# Shaping a nanobody against a cysteine methyltransferase

A tryptophan offers its broad aromatic ring from a helix of this cysteine methyltransferase from the Microgenomates group, at a site that mixes hydrophobic and positively charged side chains. The binder is a 126-residue nanobody. All structures and changes in binding described here are computed, with none measured in the lab.

Target sequence: MDKSGCPRYHSKRNEFFRQVYRVVTQIPRGKVITYGAVAKALGTRNSRLVGWALHGNKNLKVPCHRVVFKDGGLAPHYVFGGEKEQRKRLEKEGIKFIDGKVDLKKYSWQPDQSRS

Starting nanobody: QVQLVESGGGLVQAGGSLRLSCAASGRISSTDIMGWYRQAPGKQRELVAAIIDDDLTEYGDFVKGRFTISRGNAKNTVYLQMNSLSVEDTAVYYCAAGRLPLGGEEDLAPSAMDYWGQGTQVTVSS

Here is the predicted structure of the unmutated complex.
């Protein structure tokens, strides 16, 4: 018996992760969104679920580096190399930092709200 | 500040079923994971099942659809329904609770849980 021959006991988790990656993949180069905004777009108030999904991401094409904290701060445990690597990737996209944080007034982006 | 009390363990024949319960008290709102871990003699403690944010679930690979975690009407109780039990399921089963960091599946390792129950013995006889 394998996982495909049993009830899909991971199906809700896998669908939630997929939804997170779908939203994050929409973020344009040079823009950011907060964990809370991704959570809100998916109907949850628990932004740590977004972090859980992003930390589990193994696909480099999903631009997880474009997700930041509500104050513009970066993830200390960003999955592909920590806060230093996240900053490096954002700087390559033209994002400038003020006191180590992204200026959300200048660089924030919101997903398409029509589907919610 | 979270207290966890397990119940429902015992002796069961192979192929049989057991239902474990875990009652939580204290500052439960500070946690978003509740779940079950087990430890067999000579083995490391391992994830059995967890429920995250009331409705997202995770299971250890060995479960293979035999066990189901659920939450009671109040958020302070979780259940583990264990069906098709085998001798390899013999272990002490622990309720645990914690809070998700920003992280993936490895964050459900035993080291990531903040609170533990005392454990309940499950013994499966052939």

Numbering is sequential along each chain, without an antibody scheme. The target's tryptophan, Trp52, initially meets binder Ile52 and Leu56 in the CDR2 loop and Leu100 in CDR3. Each design is made from and compared with the reference, the best design so far.

## 1. Positions 55 and 56

Mutating aspartate 55 to glutamine and leucine 56 to phenylalanine greatly increases predicted affinity. Asp55 hardly reaches target Lys12, whereas Gln55 lies against it and forms a hydrogen bond. Phe56 keeps leucine's contacts with target Lys12, Phe16, Leu49 and Trp52 and adds Arg13, suggesting that the ring fills this patch better. Either mutation could be responsible, and both enter the reference.

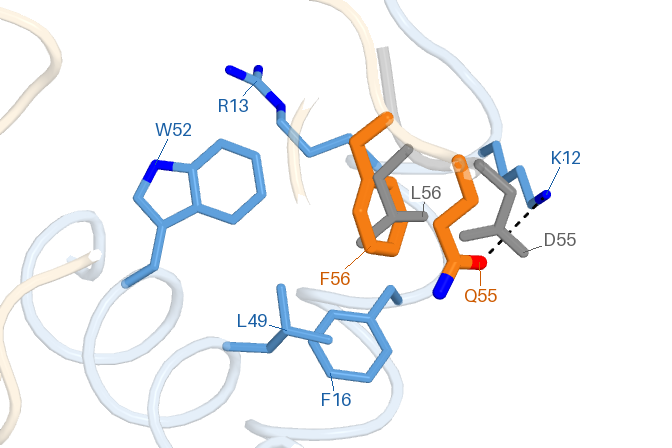
Aspartate 55 to glutamine and leucine 56 to phenylalanine, with old side chains gray, new ones orange, and target residues, including Lys12 and Trp52, blue. In every panel, a dashed line is a polar contact in that particular model; a bond that most other predictions lack is treated as absent in the text.

## 2. Positions 32 and 103

With aspartate 32 to glutamate and glycine 103 to serine, computed binding goes down sharply. In the reference, Asp32 in CDR1 hydrogen-bonds to target Asn46, while Gly103 in CDR3 only grazes the surface. The variant cannot be placed reliably, so its contacts are unknown.

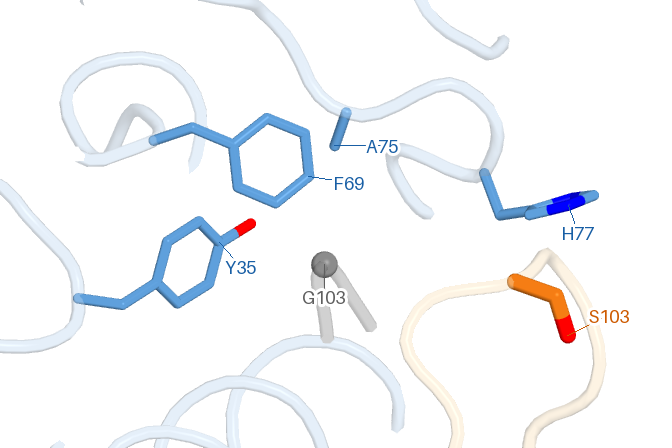
Glycine 103 to serine, overlaid on the reference pose near target Tyr35 and Phe69.

## 3. Positions 53 and 103

Aspartate 53 to methionine, paired with glycine 103 to serine, is strongly disfavored by the calculation. Methionine still touches target Asn46 and Leu49 but loses aspartate's hydrogen bond to Asn46. The nanobody shifts, also separating its Phe56 from target Trp52 and breaking its Asp32 bond to Asn46.

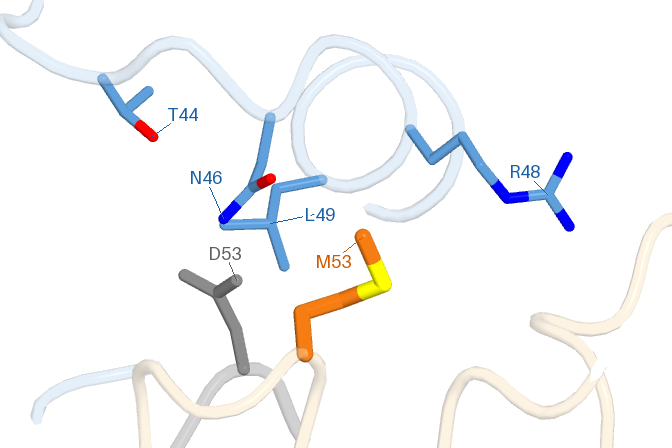
Aspartate 53 to methionine beside target Asn46, Arg48 and Leu49.

## 4. Positions 100 and 103

Changing leucine 100 to tryptophan and glycine 103 to tryptophan decreases predicted affinity steeply. Leu100 normally nestles against target Arg48, Leu49 and Trp52, its backbone hydrogen-bonded to Arg48. Two bulky rings may crowd the loop, though no dependable pose emerges to show this.

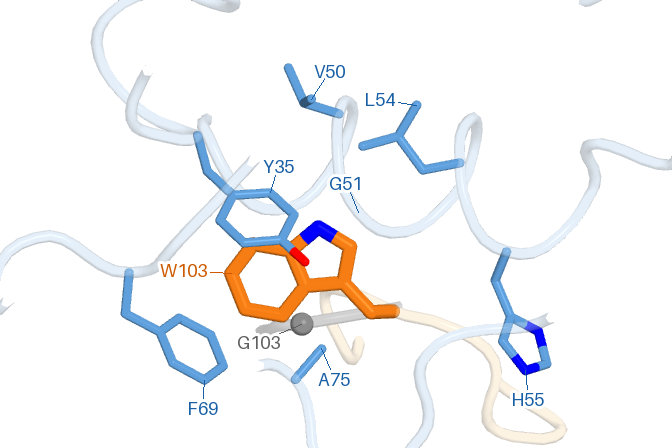
Glycine 103 to tryptophan, overlaid on the reference pose near target Tyr35, Leu54 and His55.

## 5. Positions 32 and 56

Aspartate 32 to leucine with phenylalanine 56 to glutamate sends computed binding far down. The pose is uncertain, but both mutations are plausible causes: leucine's side chain cannot hydrogen-bond to target Asn46, and glutamate would bring charge to the target's hydrophobic Phe16, Leu49 and Trp52.

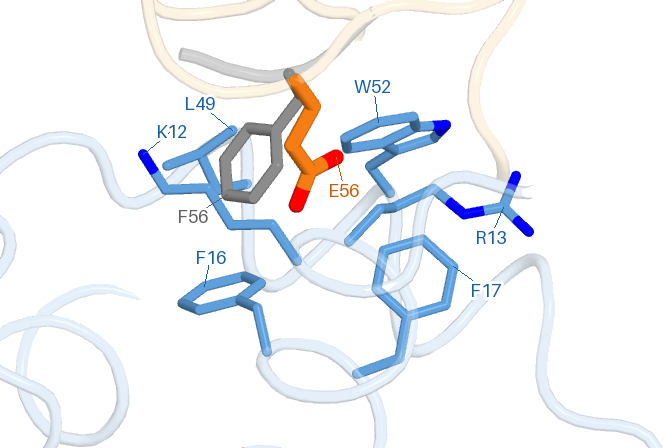
Phenylalanine 56 to glutamate, overlaid on the reference pose among target Phe16, Leu49 and Trp52.

## 6. Positions 100 and 102

Leucine 100 to phenylalanine and leucine 102 to isoleucine are together heavily disfavored by the calculation. Both leucines contact target Arg48, and Leu102 also reaches target Phe69. The replacements remain hydrophobic, so shape may be the difficulty, but there is no trustworthy pose to inspect.

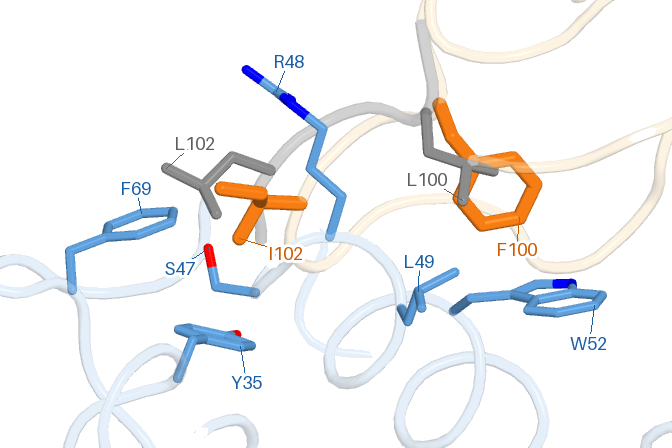
Leucine 100 to phenylalanine and leucine 102 to isoleucine near target Arg48, Trp52 and Phe69.

## 7. Position 58

On its own, glutamate 58 to phenylalanine greatly decreases predicted affinity. Glu58 in CDR2 rests against target Trp52 and forms a salt bridge with target Arg13. An uncharged ring cannot replace that pairing, which probably explains why the model finds no convincing placement.

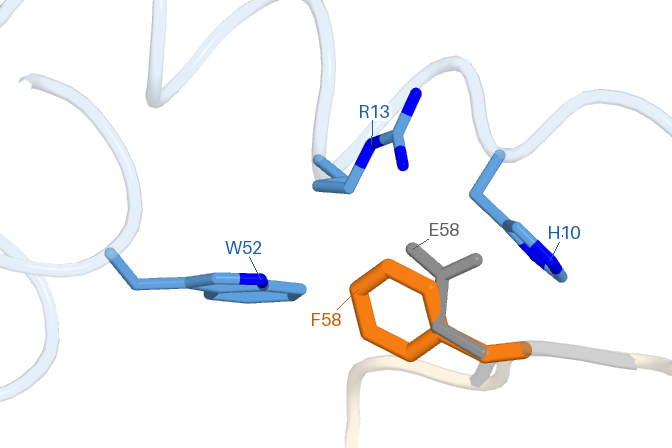
Glutamate 58 to phenylalanine, overlaid on the reference pose beside target His10, Arg13 and Trp52.

## 8. Positions 53 and 103

When aspartate 53 to leucine accompanies glycine 103 to serine, computed binding goes down steeply. No reliable pose results. Like methionine, leucine lacks the side-chain oxygens with which Asp53 accepts a hydrogen bond from target Asn46.

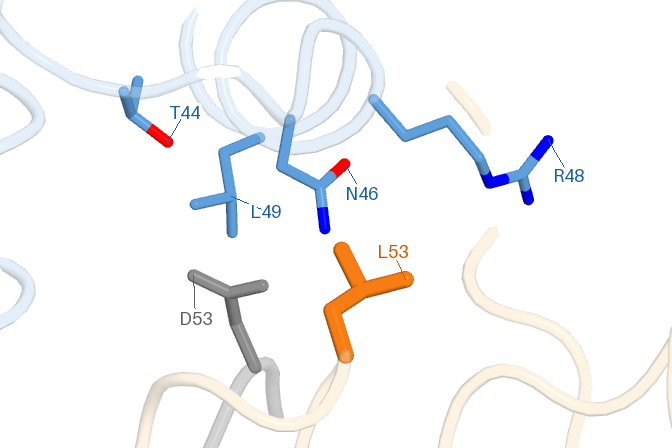
Aspartate 53 to leucine near target Asn46, Arg48 and Leu49.

## 9. Position 103

Glycine 103 to serine alone leaves predicted affinity about the same, and the reference stands. Serine makes firmer contact with target Tyr35 and Phe69, while binder Gln55 loses its packing against target Lys12. This neutral result points to the mutations at 32 and 53 as the likely causes of the losses in designs 2, 3 and 8.

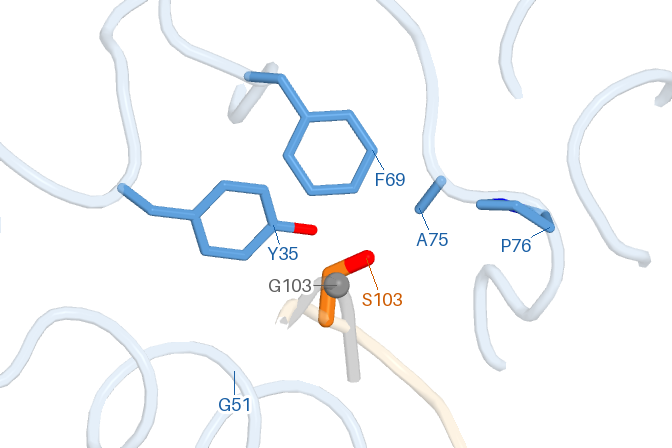
Glycine 103 to serine beside target Tyr35 and Phe69.

## 10. Positions 102 and 105

With leucine 102 to proline and glutamate 105 to asparagine, computed binding goes up, and both are carried forward. Pro102 keeps target Phe69 but lets go of Arg48, while Asn105 adds a hydrogen bond to an existing contact with target His77. That bond, or proline's stiffening of CDR3, may outweigh losses that include binder Gly104's backbone bond to target His55.

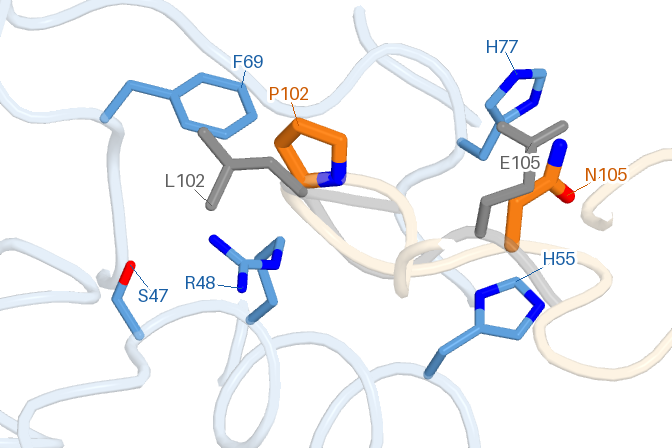
Leucine 102 to proline and glutamate 105 to asparagine near target Phe69 and His77.

## 11. Positions 32 and 107

Aspartate 32 to threonine plus aspartate 107 to asparagine decreases predicted affinity. Binder residue 107 touches target Trp52 either way. Thr32, however, gives up both the hydrogen bond to target Asn46 and a salt bridge to target Arg48, making it the likelier cause.

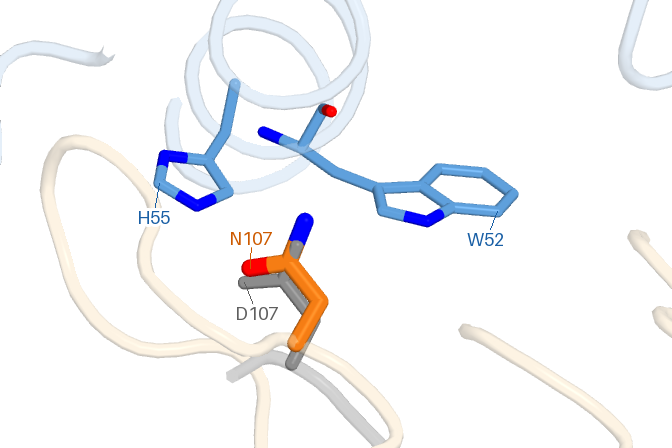
Aspartate 107 to asparagine beside target Trp52 and His55.

## 12. Positions 99 and 104

Combining arginine 99 to lysine with glycine 104 to serine is strongly disfavored by the calculation. The contacts do not explain why: Lys99 relieves a close approach of like charges at target Arg48, and Ser104 gains a hydrogen bond to the backbone of target Gly51. Perhaps the loop needs backbone angles that glycine adopts most easily.

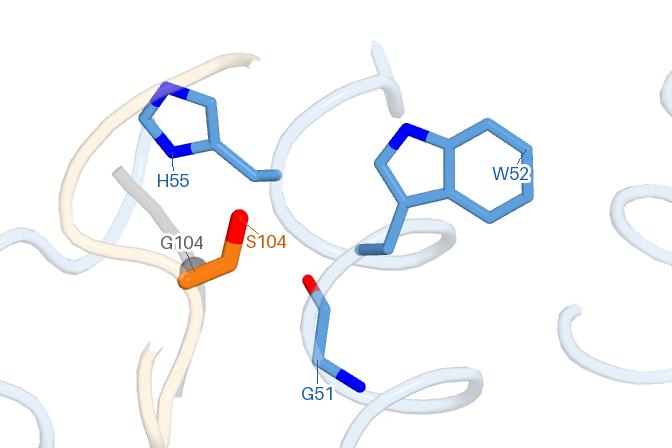
Glycine 104 to serine near target Gly51, Trp52 and His55.

## 13. Positions 59 and 104

After tyrosine 59 to isoleucine and glycine 104 to tyrosine, computed binding goes down. Binder residue 59 only brushes target Tyr9 and His10 in either form. Tyr104 reaches much further than glycine, meeting target Leu54, Cys64 and Tyr78, while binder Asn105 loses its packing against target His77. Added contact need not mean a better fit.

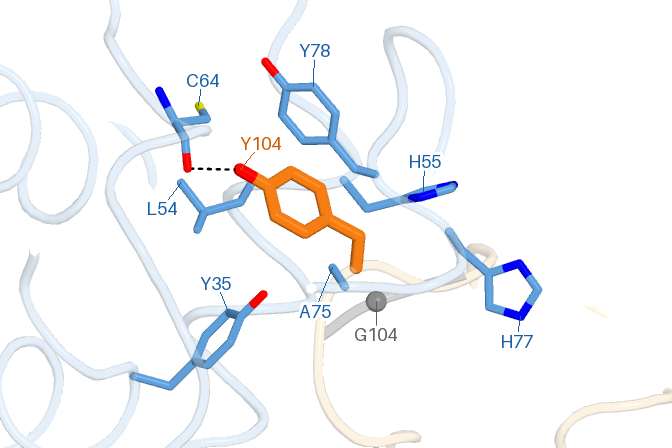
Glycine 104 to tyrosine among target Leu54, Cys64, His77 and Tyr78.

## 14. Position 106

Glutamate 106 to leucine increases predicted affinity and joins the reference. Glutamate scarcely meets target His55, whereas leucine settles against target Trp52, plausibly burying more of its hydrophobic ring. Binder Gly104 also gains a backbone-to-backbone hydrogen bond with Trp52, and Pro102 now touches target Arg48, although Asn105 leaves target His77.

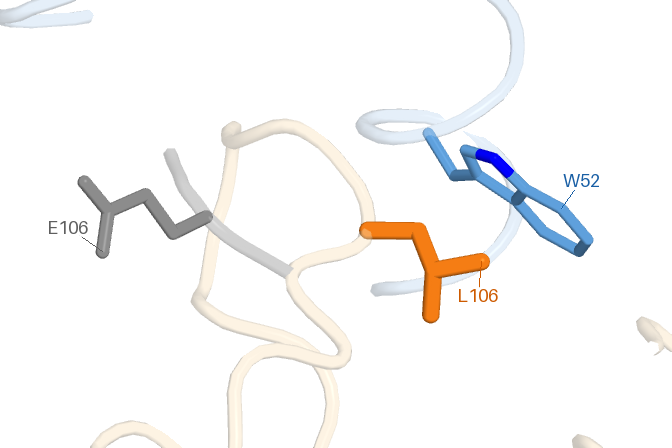
Glutamate 106 to leucine beside target Trp52, with the earlier binder overlaid on the new pose.

## 15. Positions 103 and 105

Pairing glycine 103 to serine with asparagine 105 to serine brings computed binding down. Ser103 touches target Phe69, and Ser105 keeps asparagine's contact with target His55. Between them, however, Gly104 loses its backbone bond to target Trp52, suggesting an altered loop shape. Ser103 was neutral only in an earlier loop, so either mutation could contribute.

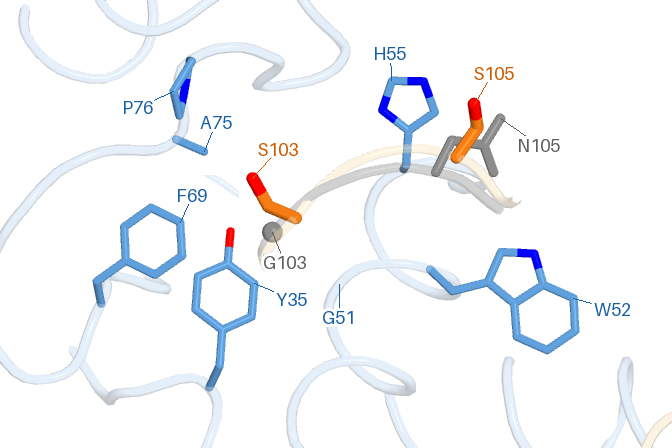
Glycine 103 to serine and asparagine 105 to serine near target Trp52, His55 and Phe69.

## 16. Positions 58 and 103

Glutamate 58 to tyrosine with glycine 103 to phenylalanine produces a large decrease in predicted affinity. Phe103 makes broad new contact around target Tyr35, Leu54 and Tyr78, but Tyr58 forfeits the salt bridge to target Arg13, and binder Ile52 and Leu100 come away from target Trp52. Design 7 suggests that losing the glutamate could be enough.

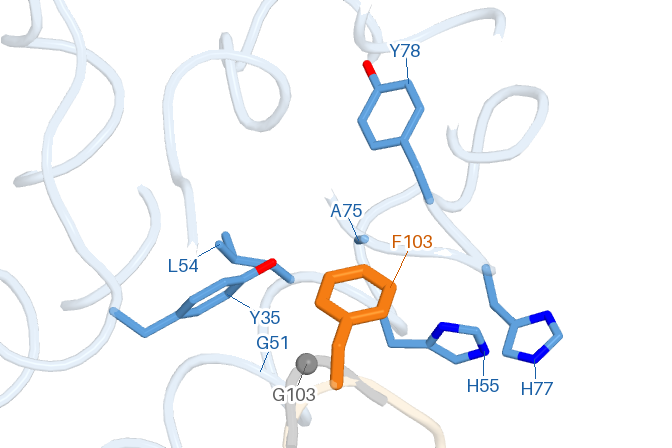
Glycine 103 to phenylalanine among target Tyr35, Leu54, His55 and Tyr78.

## 17. Positions 53 and 55

Aspartate 53 to leucine, this time with glutamine 55 to glutamate, is disfavored by the calculation. The nanobody adopts a different pose, with Leu53 bonding to target Asn46 through backbone alone and Glu55 leaving target Lys12 to hydrogen-bond with Thr44 and Asn46. The new carboxylate may partly stand in for the lost one.

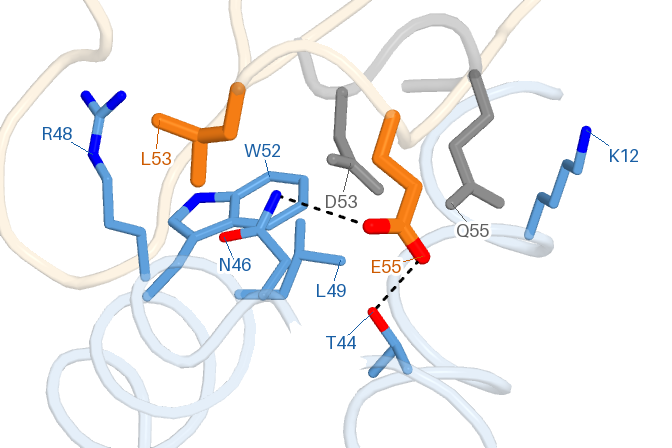
Aspartate 53 to leucine and glutamine 55 to glutamate near target Lys12, Thr44 and Asn46.

## 18. Position 32

With aspartate 32 to proline, computed binding goes down sharply. Proline leans on target Arg48 but cannot reproduce the hydrogen bond to target Asn46. The nanobody shifts, and its Ile52, Asp53 and Gln55 lose their respective contacts with target Trp52, Leu49 and Lys12, suggesting that Asp32 helps align the interface.

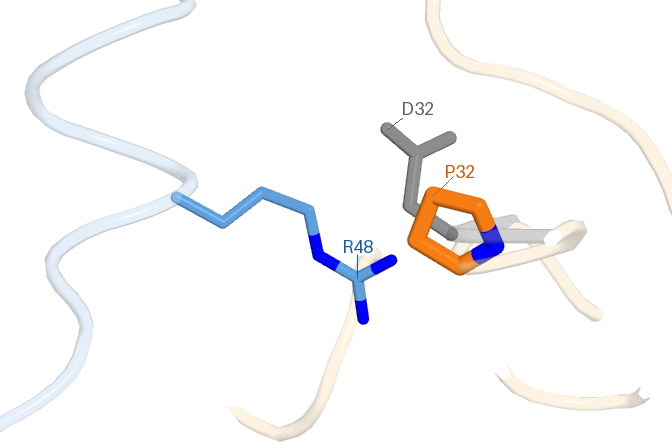
Aspartate 32 to proline beside target Arg48, with the earlier binder overlaid on the new pose.

## What this target wants

Design 14 ranks best overall, with predicted affinity far above the start and a confidently modelled interface. It carries Gln55, Phe56, Pro102, Asn105 and Leu106.

Final nanobody: QVQLVESGGGLVQAGGSLRLSCAASGRISSTDIMGWYRQAPGKQRELVAAIIDDQFTEYGDFVKGRFTISRGNAKNTVYLQMNSLSVEDTAVYYCAAGRLPPGGNLDLAPSAMDYWGQGTQVTVSS

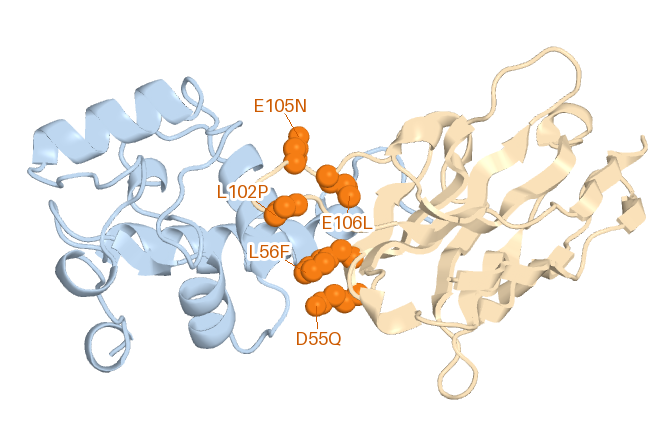
The final complex, with the target pale blue, the binder pale orange and side chains that differ from the start as orange spheres.

The predictions favor hydrophobic cover for target Trp52, supplied by binder Ile52, an aromatic ring at 56 and leucines at 100 and 106. Around this core they favor precisely placed acids: Asp32 and Asp53 to hydrogen-bond with target Asn46, and Glu58 to pair with target Arg13. Binder Gln55, Phe56, Pro102 and Asn105 belong to favored pairs of mutations, so their individual shares remain unknown.

The calculations argue against replacing those three acids, even with glutamate at 32. Designs with charge at 56, aromatic rings at 100 or 103, or a side chain in place of Gly104 are also disfavored, though each carries a second mutation. In CDR3, the predictions favor keeping positions 103 and 104 small, even where larger residues would touch more of the target.